User: The target is an Actinomycetes carrier domain-containing protein.

Target sequence: MSAPVASAAAVTVADRVRVALRLQFGALVDPVGADDLLSDALGDRYDSLAALECVCRIESTFGIEVDFVEHDIRHHFSTLRLIAEFVAERLEDLAVLGGATDS

Starting nanobody, numbered sequentially: QVQLVESGGGLVQAGGSLRLSCAASGSLDGLLMMGWYRQAPGKQRELVAVIFIDGDLRYADSVEGRSTISSDNAKNTVYLQLSSLKPEDTAVYYCNAAVEDPSTPFGFRRYWGQGTQVTVSS

Computed backbone of the complex, before any changes:
């Protein structure tokens, strides 16, 4: 059974992720498909500093910490869909644990 | 390799102010960002304020308007001025730095300080 990873909460997260990236990259994000590689779609605009700013923007938008040691950030931040799935999983983990931190 | 040394934490009354400092040393070529995260008991560590090498800033909503991050680039030091402190600001405040590291995905690595306790009494 291949249930969609995106529940209603994950769909809402996906919209917020796109808004967050649009605040950073502007209209360049509008044609980017959910499964397009951000490095290909944004090209030179997606350098190391921009990727870090994206991570910090996601952290502040959703109230999470992205732990570079624990998670393969290259994979999780490679597409809009994968960012949304990562965020949704982190938020579900917080809800199950009653909002406790995982650090 | 980067070392981060925090100072300025302590006990303060609600409504009061504190200034936190973090000095970075070591292999700082490629420094991209410095700033502050905090972890309250039983909560996830969260971004408080960061300053990027291009001068851009990011604040958590919970401290915007009550905090100011600034830097002294000659000393590789960042400061966090906290004012109008509330008991819910009680946490360990960690300095964080991100440095370019071509051996990692997207080419950066984070470093953390040991943390400094801020306790806000009512």
């Amino acid at each position: 059974m291949s249930a969609p990873v995106a529940s209603a909460a994950a769909v809402t997260v996906a919209d917020r992720v796109r808004v967050a990236l649009r605040l950073q990259f502007g209209a360049l994000v509008d044609p980017v498909g959910a499964d397009d590689l951000l490095s290909d779609a944004l090209g030179d605009r997606y350098d190391s500093l921009a990727a870090l700013e994206c991570v910090c923007r996601i952290e502040s938008t959703f109230g999470i910490e992205v732990d570079f040691v624990e998670h393969d950030i290259r994979h999780h931040f490679s597409t809009l869909r994968l960012i949304a799935e990562f965020v949704a999983e982190r938020l579900e983990d917080l809800a199950v644990l009653g909002g406790a931190t995982d650090s | 390799q980067v070392q981060l040394v925090e100072s300025g934490g302590g006990l303060v009354q609600a409504g009061g102010s504190l200034r936190l400092s973090c000095a970075a040393s070591g292999s700082l070529d490629g420094l991209l960002m410095m700033g502050w995260y905090r972890q309250a008991p039983g909560k996830q560590r969260e971004l408080v304020a960061v300053i990027f090498i291009d001068g851009d800033l990011r604040y958590a909503d919970s401290v915007e308007g009550r905090s100011t991050i600034s830097s002294d680039n000659a000393k590789n030091t960042v400061y966090l001025q906290l004012s109008s402190l509330k008991p819910e600001d009680t946490a360990v405040y960690y300095c964080n730095a991100a440095v370019e590291d071509p051996s990692t995905p997207f080419g950066f690595r984070r470093y953390w300080g040991q943390g400094t306790q801020v306790t806000v009494s009512s």

Reply: Every structure and outcome here is computed, and none has been measured in an experiment.

User: What happens in the first round, with the nanobody mutations Leu32→Phe and Arg110→Tyr?

Reply: The pair underperforms badly in silico. Originally, Leu32 in CDR1 touches the target's Ser48, Leu49 and Leu52, while Arg110 in CDR3 forms a salt bridge with target Glu59 and rests against Phe68. The mutant has no reliable modelled placement. Extra bulk at 32 or lost charge at 110 could be responsible.

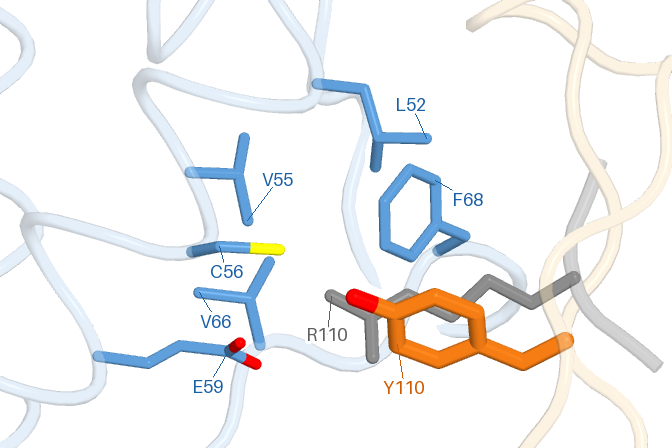
Arg110→Tyr near target Glu59 and Phe68, with the old side chain gray, the new one orange and target residues blue. Dashes in these pictures mark polar contacts in a single prediction; the description keeps to bonds found in a majority of the models.

User: What about Phe52→Leu with Phe106→Ile?

Reply: This underperforms the starting design in silico. In CDR2, Phe52 spans the target's Leu49, Leu52, Glu53 and Cys56, whereas leucine keeps only Leu49 and Glu53. In CDR3, Phe106 touches target Ala51, Ile73, Arg74 and Phe77, and isoleucine retains just Ile73. Either smaller side chain may leave hydrophobic surface uncovered.

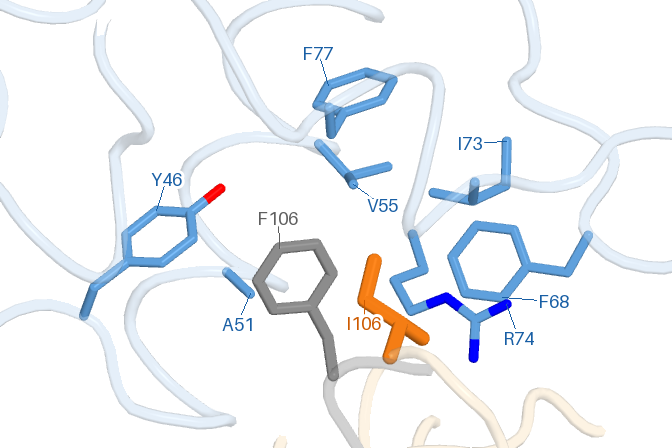
Phe106→Ile with target Ala51, Ile73, Arg74 and Phe77.

User: And Phe52→Tyr with Glu100→Pro?

Reply: In silico, the combination underperforms. Tyr52 loses target Leu52, and proline gives up the CDR3 contact between Glu100 and target Ser48. New contacts appear elsewhere, but binder Leu32, Tyr37 and Leu47 each lose some. That suggests a shifted fit, which either mutation could cause.

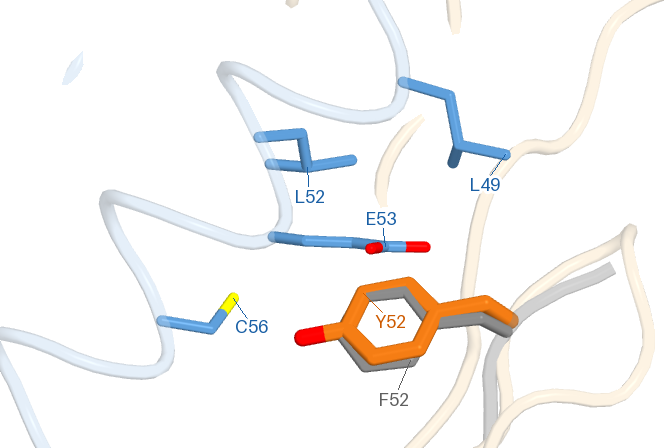
Phe52→Tyr with target Leu49, Leu52, Glu53 and Cys56.

User: How does Arg58→Ser fare alone?

Reply: It performs about the same in silico, so the start remains the best design so far. Arg58 in CDR2 touches the target's Cys56, Arg57 and Ser60 and hydrogen-bonds to Ser60, while serine makes no lasting contact. Relief from repulsion by the positive Arg57 may offset those losses.

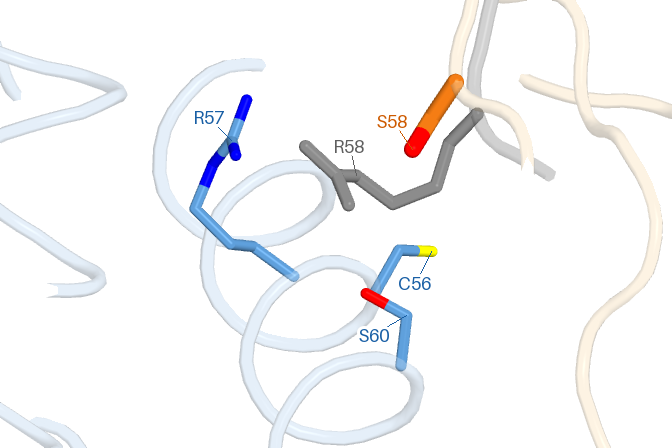
Arg58→Ser with target Cys56, Arg57 and Ser60.

User: What does Phe106→Val do?

Reply: The design holds level in silico and is not kept. Valine retains only target Ile73, so the ring's wider reach appears dispensable. This indirectly points to position 52 as the likelier problem in round two.

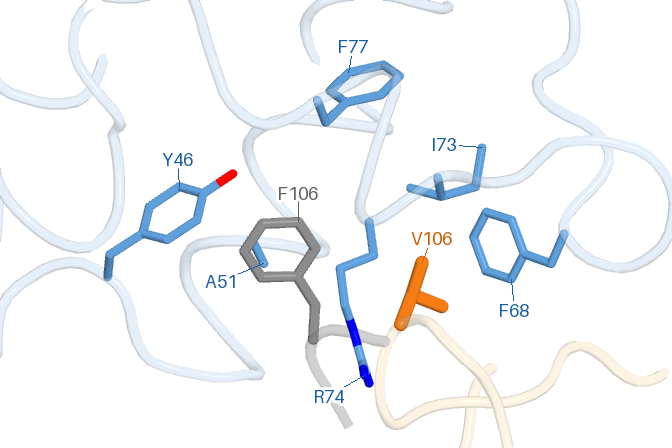
Phe106→Val with target Ala51, Ile73, Arg74 and Phe77.

User: Next is Asp56→Trp with Arg110→Ser.

Reply: Together they underperform in silico. In CDR2, tryptophan removes a negative charge near target Glu53 and lies against Glu53 and Arg57. Ser110 still touches target Phe68 but cannot form the salt bridge to Glu59. Losing that bridge is a plausible cost, though the bulky tryptophan may contribute.

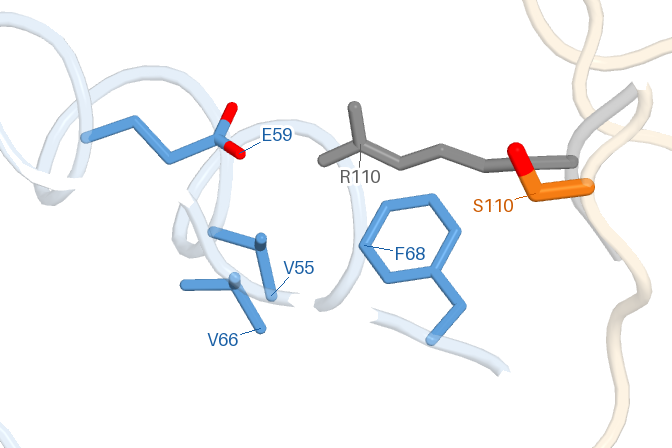
Arg110→Ser with target Glu59, Val66 and Phe68.

User: What about Ile53→Leu?

Reply: There is no real change in silico, and isoleucine stays. This CDR2 residue rests against target Leu49, which leucine only grazes, so the exact fit here seems to matter little.

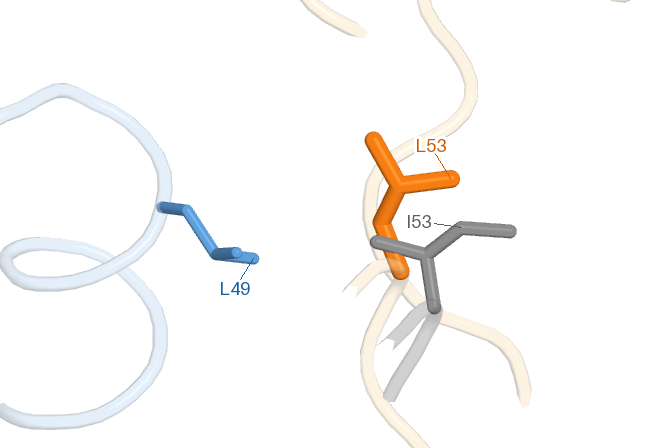
Ile53→Leu beside target Leu49.

User: And Asp56→Asn with Val99→Leu?

Reply: This pair outperforms the start in silico and becomes the best design so far. Asp56 holds a negative charge near the target's Glu53, whereas the similarly sized, neutral asparagine donates a hydrogen bond to it. Position 99 in CDR3 has no stable target contact either way. Trading repulsion for a hydrogen bond is the likely explanation, although an indirect contribution from Leu99 remains possible.

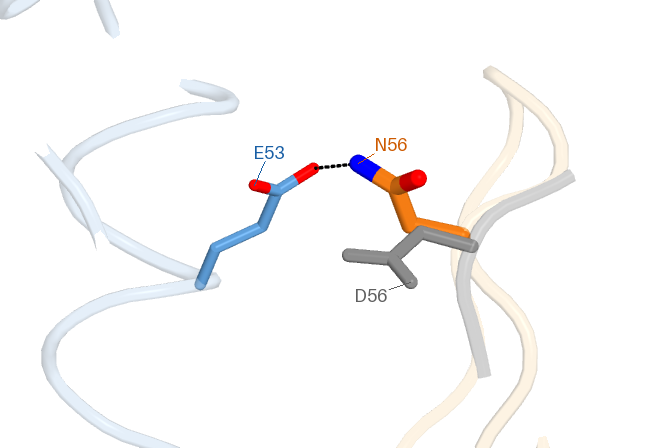
Asp56→Asn beside target Glu53.

User: On that background, how do Phe52→Tyr and Phe108→Ile do?

Reply: They match the best design so far in silico and are not carried forward. Tyr52 keeps target Leu49, Leu52 and Glu53 but loses Cys56. In CDR3, Ile108 adds target Leu52 to the Phe68 contact that phenylalanine makes. With other gains and losses nearby, the changes may cancel out.

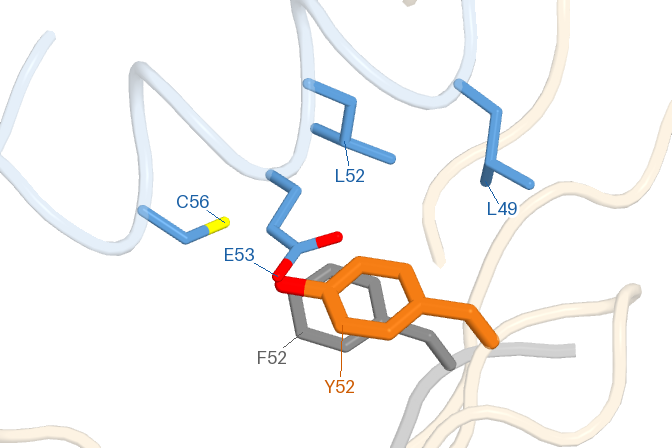
Phe52→Tyr with target Leu49, Leu52, Glu53 and Cys56.

User: What follows from Phe52→Leu with Arg58→Lys?

Reply: The result underperforms by a wide margin in silico. Phe52's broad coverage of the target helix and Arg58's hydrogen bond to target Ser60 give way to a complex too uncertain to interpret. Since serine at 58 was tolerated, I suspect the missing ring, though lysine also keeps a positive charge near target Arg57.

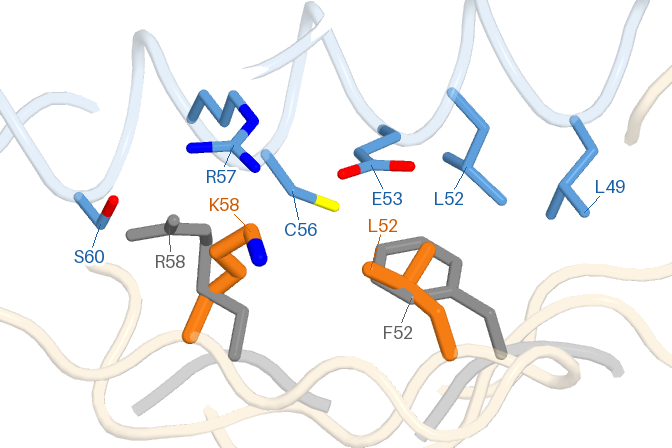
Arg58→Lys and Phe52→Leu with target Leu49, Leu52, Glu53, Cys56, Arg57 and Ser60.

User: And Phe52→Ile with Arg110→His?

Reply: These also underperform severely in silico, with no dependable binding arrangement predicted. Isoleucine lacks the flat ring that covers target Leu52 and Cys56, and histidine, shorter and mostly neutral, is a poor substitute for arginine opposite target Glu59. Their separate effects are unknown.

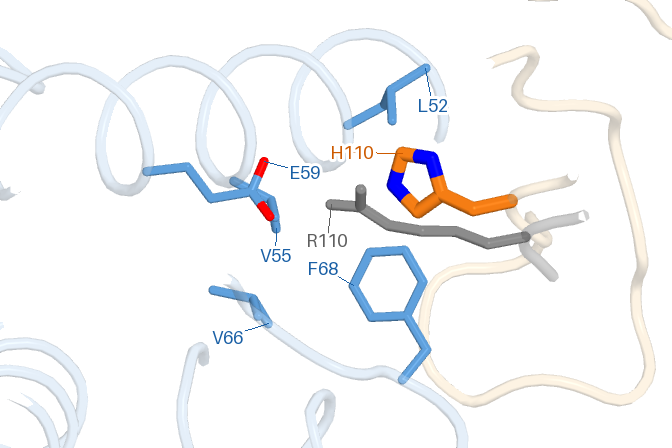
Arg110→His with target Glu59, Val66 and Phe68.

User: How about Arg58→Leu with Ala98→Val?

Reply: The mutant outperforms in silico, making it the best design so far. Leu58 gives up target Ser60 but lies against Cys56 and Arg57 without a repelling charge. In CDR3, Val98 keeps alanine's contact with target Leu52 and also reaches Phe68. Removing the charge with serine brought no gain earlier, so added hydrophobic contact at either position may be what helps.

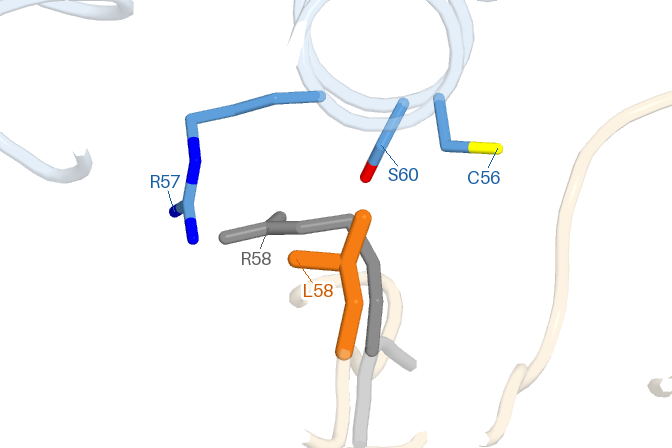
Arg58→Leu with target Cys56, Arg57 and Ser60.

User: From there, what do Asp54→His and Leu58→Tyr give?

Reply: They underperform in silico. His54 in CDR2 keeps the contact with target Leu49 and removes a negative charge near Glu53, which looks harmless. Tyr58 keeps target Arg57 but trades Cys56 for Ser60, so its larger ring may fit less well than leucine.

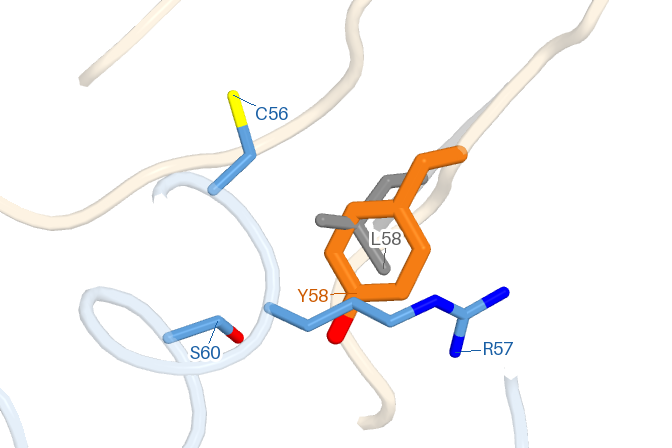
Leu58→Tyr with target Cys56, Arg57 and Ser60.

User: What about Phe52→Tyr with Asp54→Tyr?

Reply: In silico, this design underperforms heavily. Tyr54 still touches target Leu49, but Tyr52 loses both Leu49 and Leu52, and binder Ile53 also leaves Leu49. Two neighboring tyrosines may crowd CDR2 away from this hydrophobic patch.

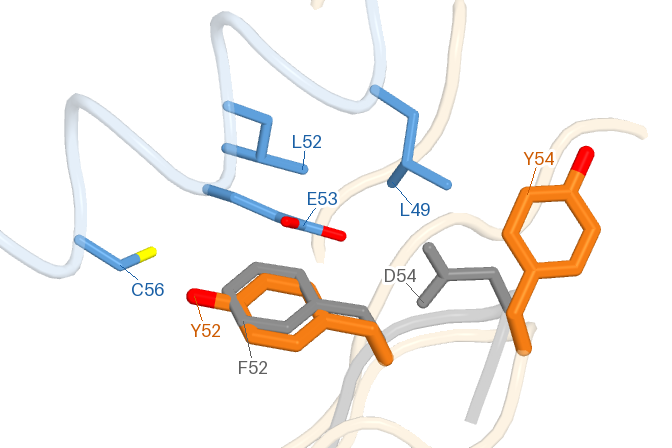
Phe52→Tyr and Asp54→Tyr with target Leu49, Leu52, Glu53 and Cys56.

User: And Asp54→His with Phe106→Leu?

Reply: The pair comes out about even in silico and is not adopted. His54 again touches target Leu49. Phe106 by now lies against target Val69, His71 and Asp72, whereas leucine meets Ile73 and Arg74, suggesting an adaptable loop tip. Histidine being tolerated here makes Tyr58 the likelier cause of its earlier setback.

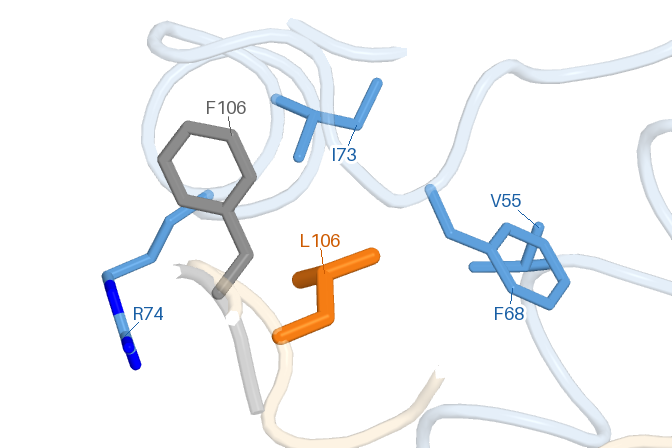
Phe106→Leu with target Phe68, Ile73 and Arg74, the old binder overlaid on the new pose.

User: What happens with Phe52→Tyr and Arg110→Leu?

Reply: That combination underperforms in silico. Tyr52 loses target Leu52, while Leu110 gives up the Glu59 salt bridge and Phe68, only brushing target Val69. Binder Asn56 also loses its hydrogen bond to target Glu53, and binder Trp112 leaves Glu65. The missing bridge may loosen the wider interface, though tyrosine could share the cost.

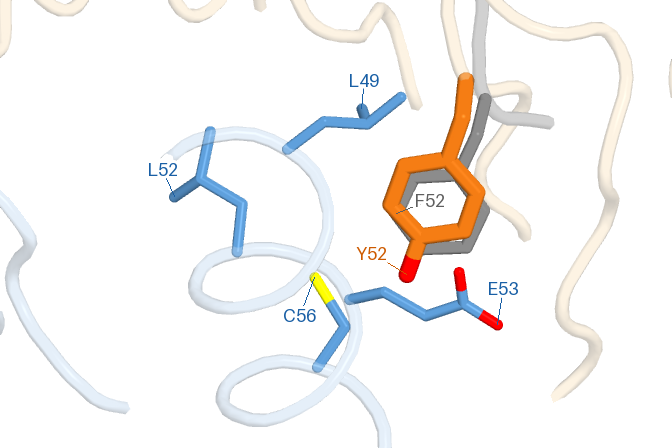
Phe52→Tyr with target Leu49, Leu52, Glu53 and Cys56.

User: What does Asp101→Asn do?

Reply: It outperforms the best design so far in silico and is kept. Neither side chain at this CDR3 position steadily touches the target, so direct contacts do not explain the gain. Binder Phe106, however, moves from target His71 and Asp72 to Asp47, Ser48 and Ala51. Removing a negative charge may reshape the loop or ease its approach to an acidic target.

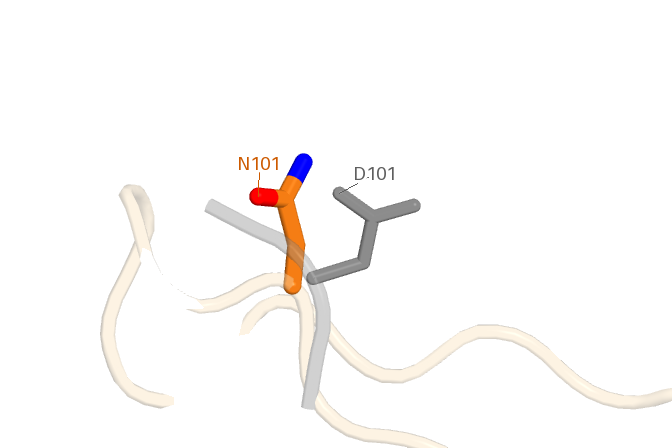
Asp101→Asn, with no target residue close enough to be drawn.

User: Which design is best overall?

Reply: The one carrying Asp56→Asn, Arg58→Leu, Ala98→Val, Val99→Leu and Asp101→Asn. It far outperforms the start in silico, with a confidently predicted interface.

Final sequence: QVQLVESGGGLVQAGGSLRLSCAASGSLDGLLMMGWYRQAPGKQRELVAVIFIDGNLLYADSVEGRSTISSDNAKNTVYLQLSSLKPEDTAVYYCNAVLENPSTPFGFRRYWGQGTQVTVSS

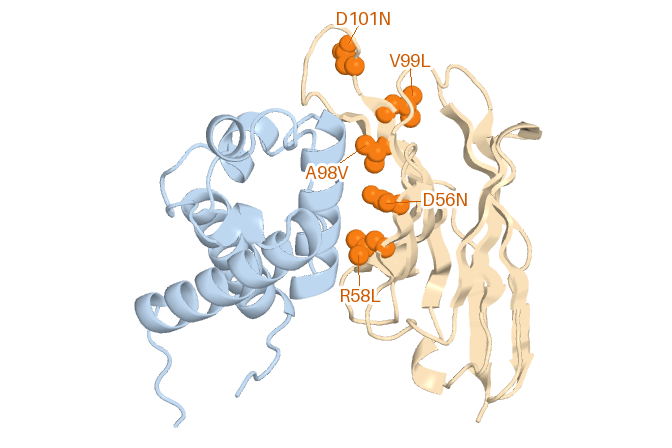
The final complex, with the target pale blue, the binder pale orange and side chains that differ from the start as orange spheres.

User: What does this target want from a binder?

Reply: The predictions favor hydrophobic coverage of the target's Leu49, Leu52, Cys56 and Phe68. Binder Phe52 appears central, supported by Leu32, Met33, Leu47, Ile53, Val98 and Phe108. Every design with leucine or isoleucine at 52 underperforms, and tyrosine at best breaks even, though all these mutations came paired with others.

Around that patch, the predictions favor partners for the target's acidic residues. Binder Arg110 forms a salt bridge with Glu59, framework Tyr37 hydrogen-bonds to the same residue, and framework Arg45 pairs with Glu65. Every design replacing Arg110 underperforms, again always alongside a second mutation.

The improved designs put a neutral hydrogen-bond donor at binder position 56, facing target Glu53, and a moderately sized hydrophobic residue at 58, beside target Cys56 and Arg57. Neutral Asn101 is the only gain traced to a single mutation. Position 106 tolerates smaller hydrophobic residues, and 53 accepts leucine.

The predictions argue against losing the ring at 52 or the positive charge at 110 and, more tentatively, against bulky aromatics at 54, 56 or 58.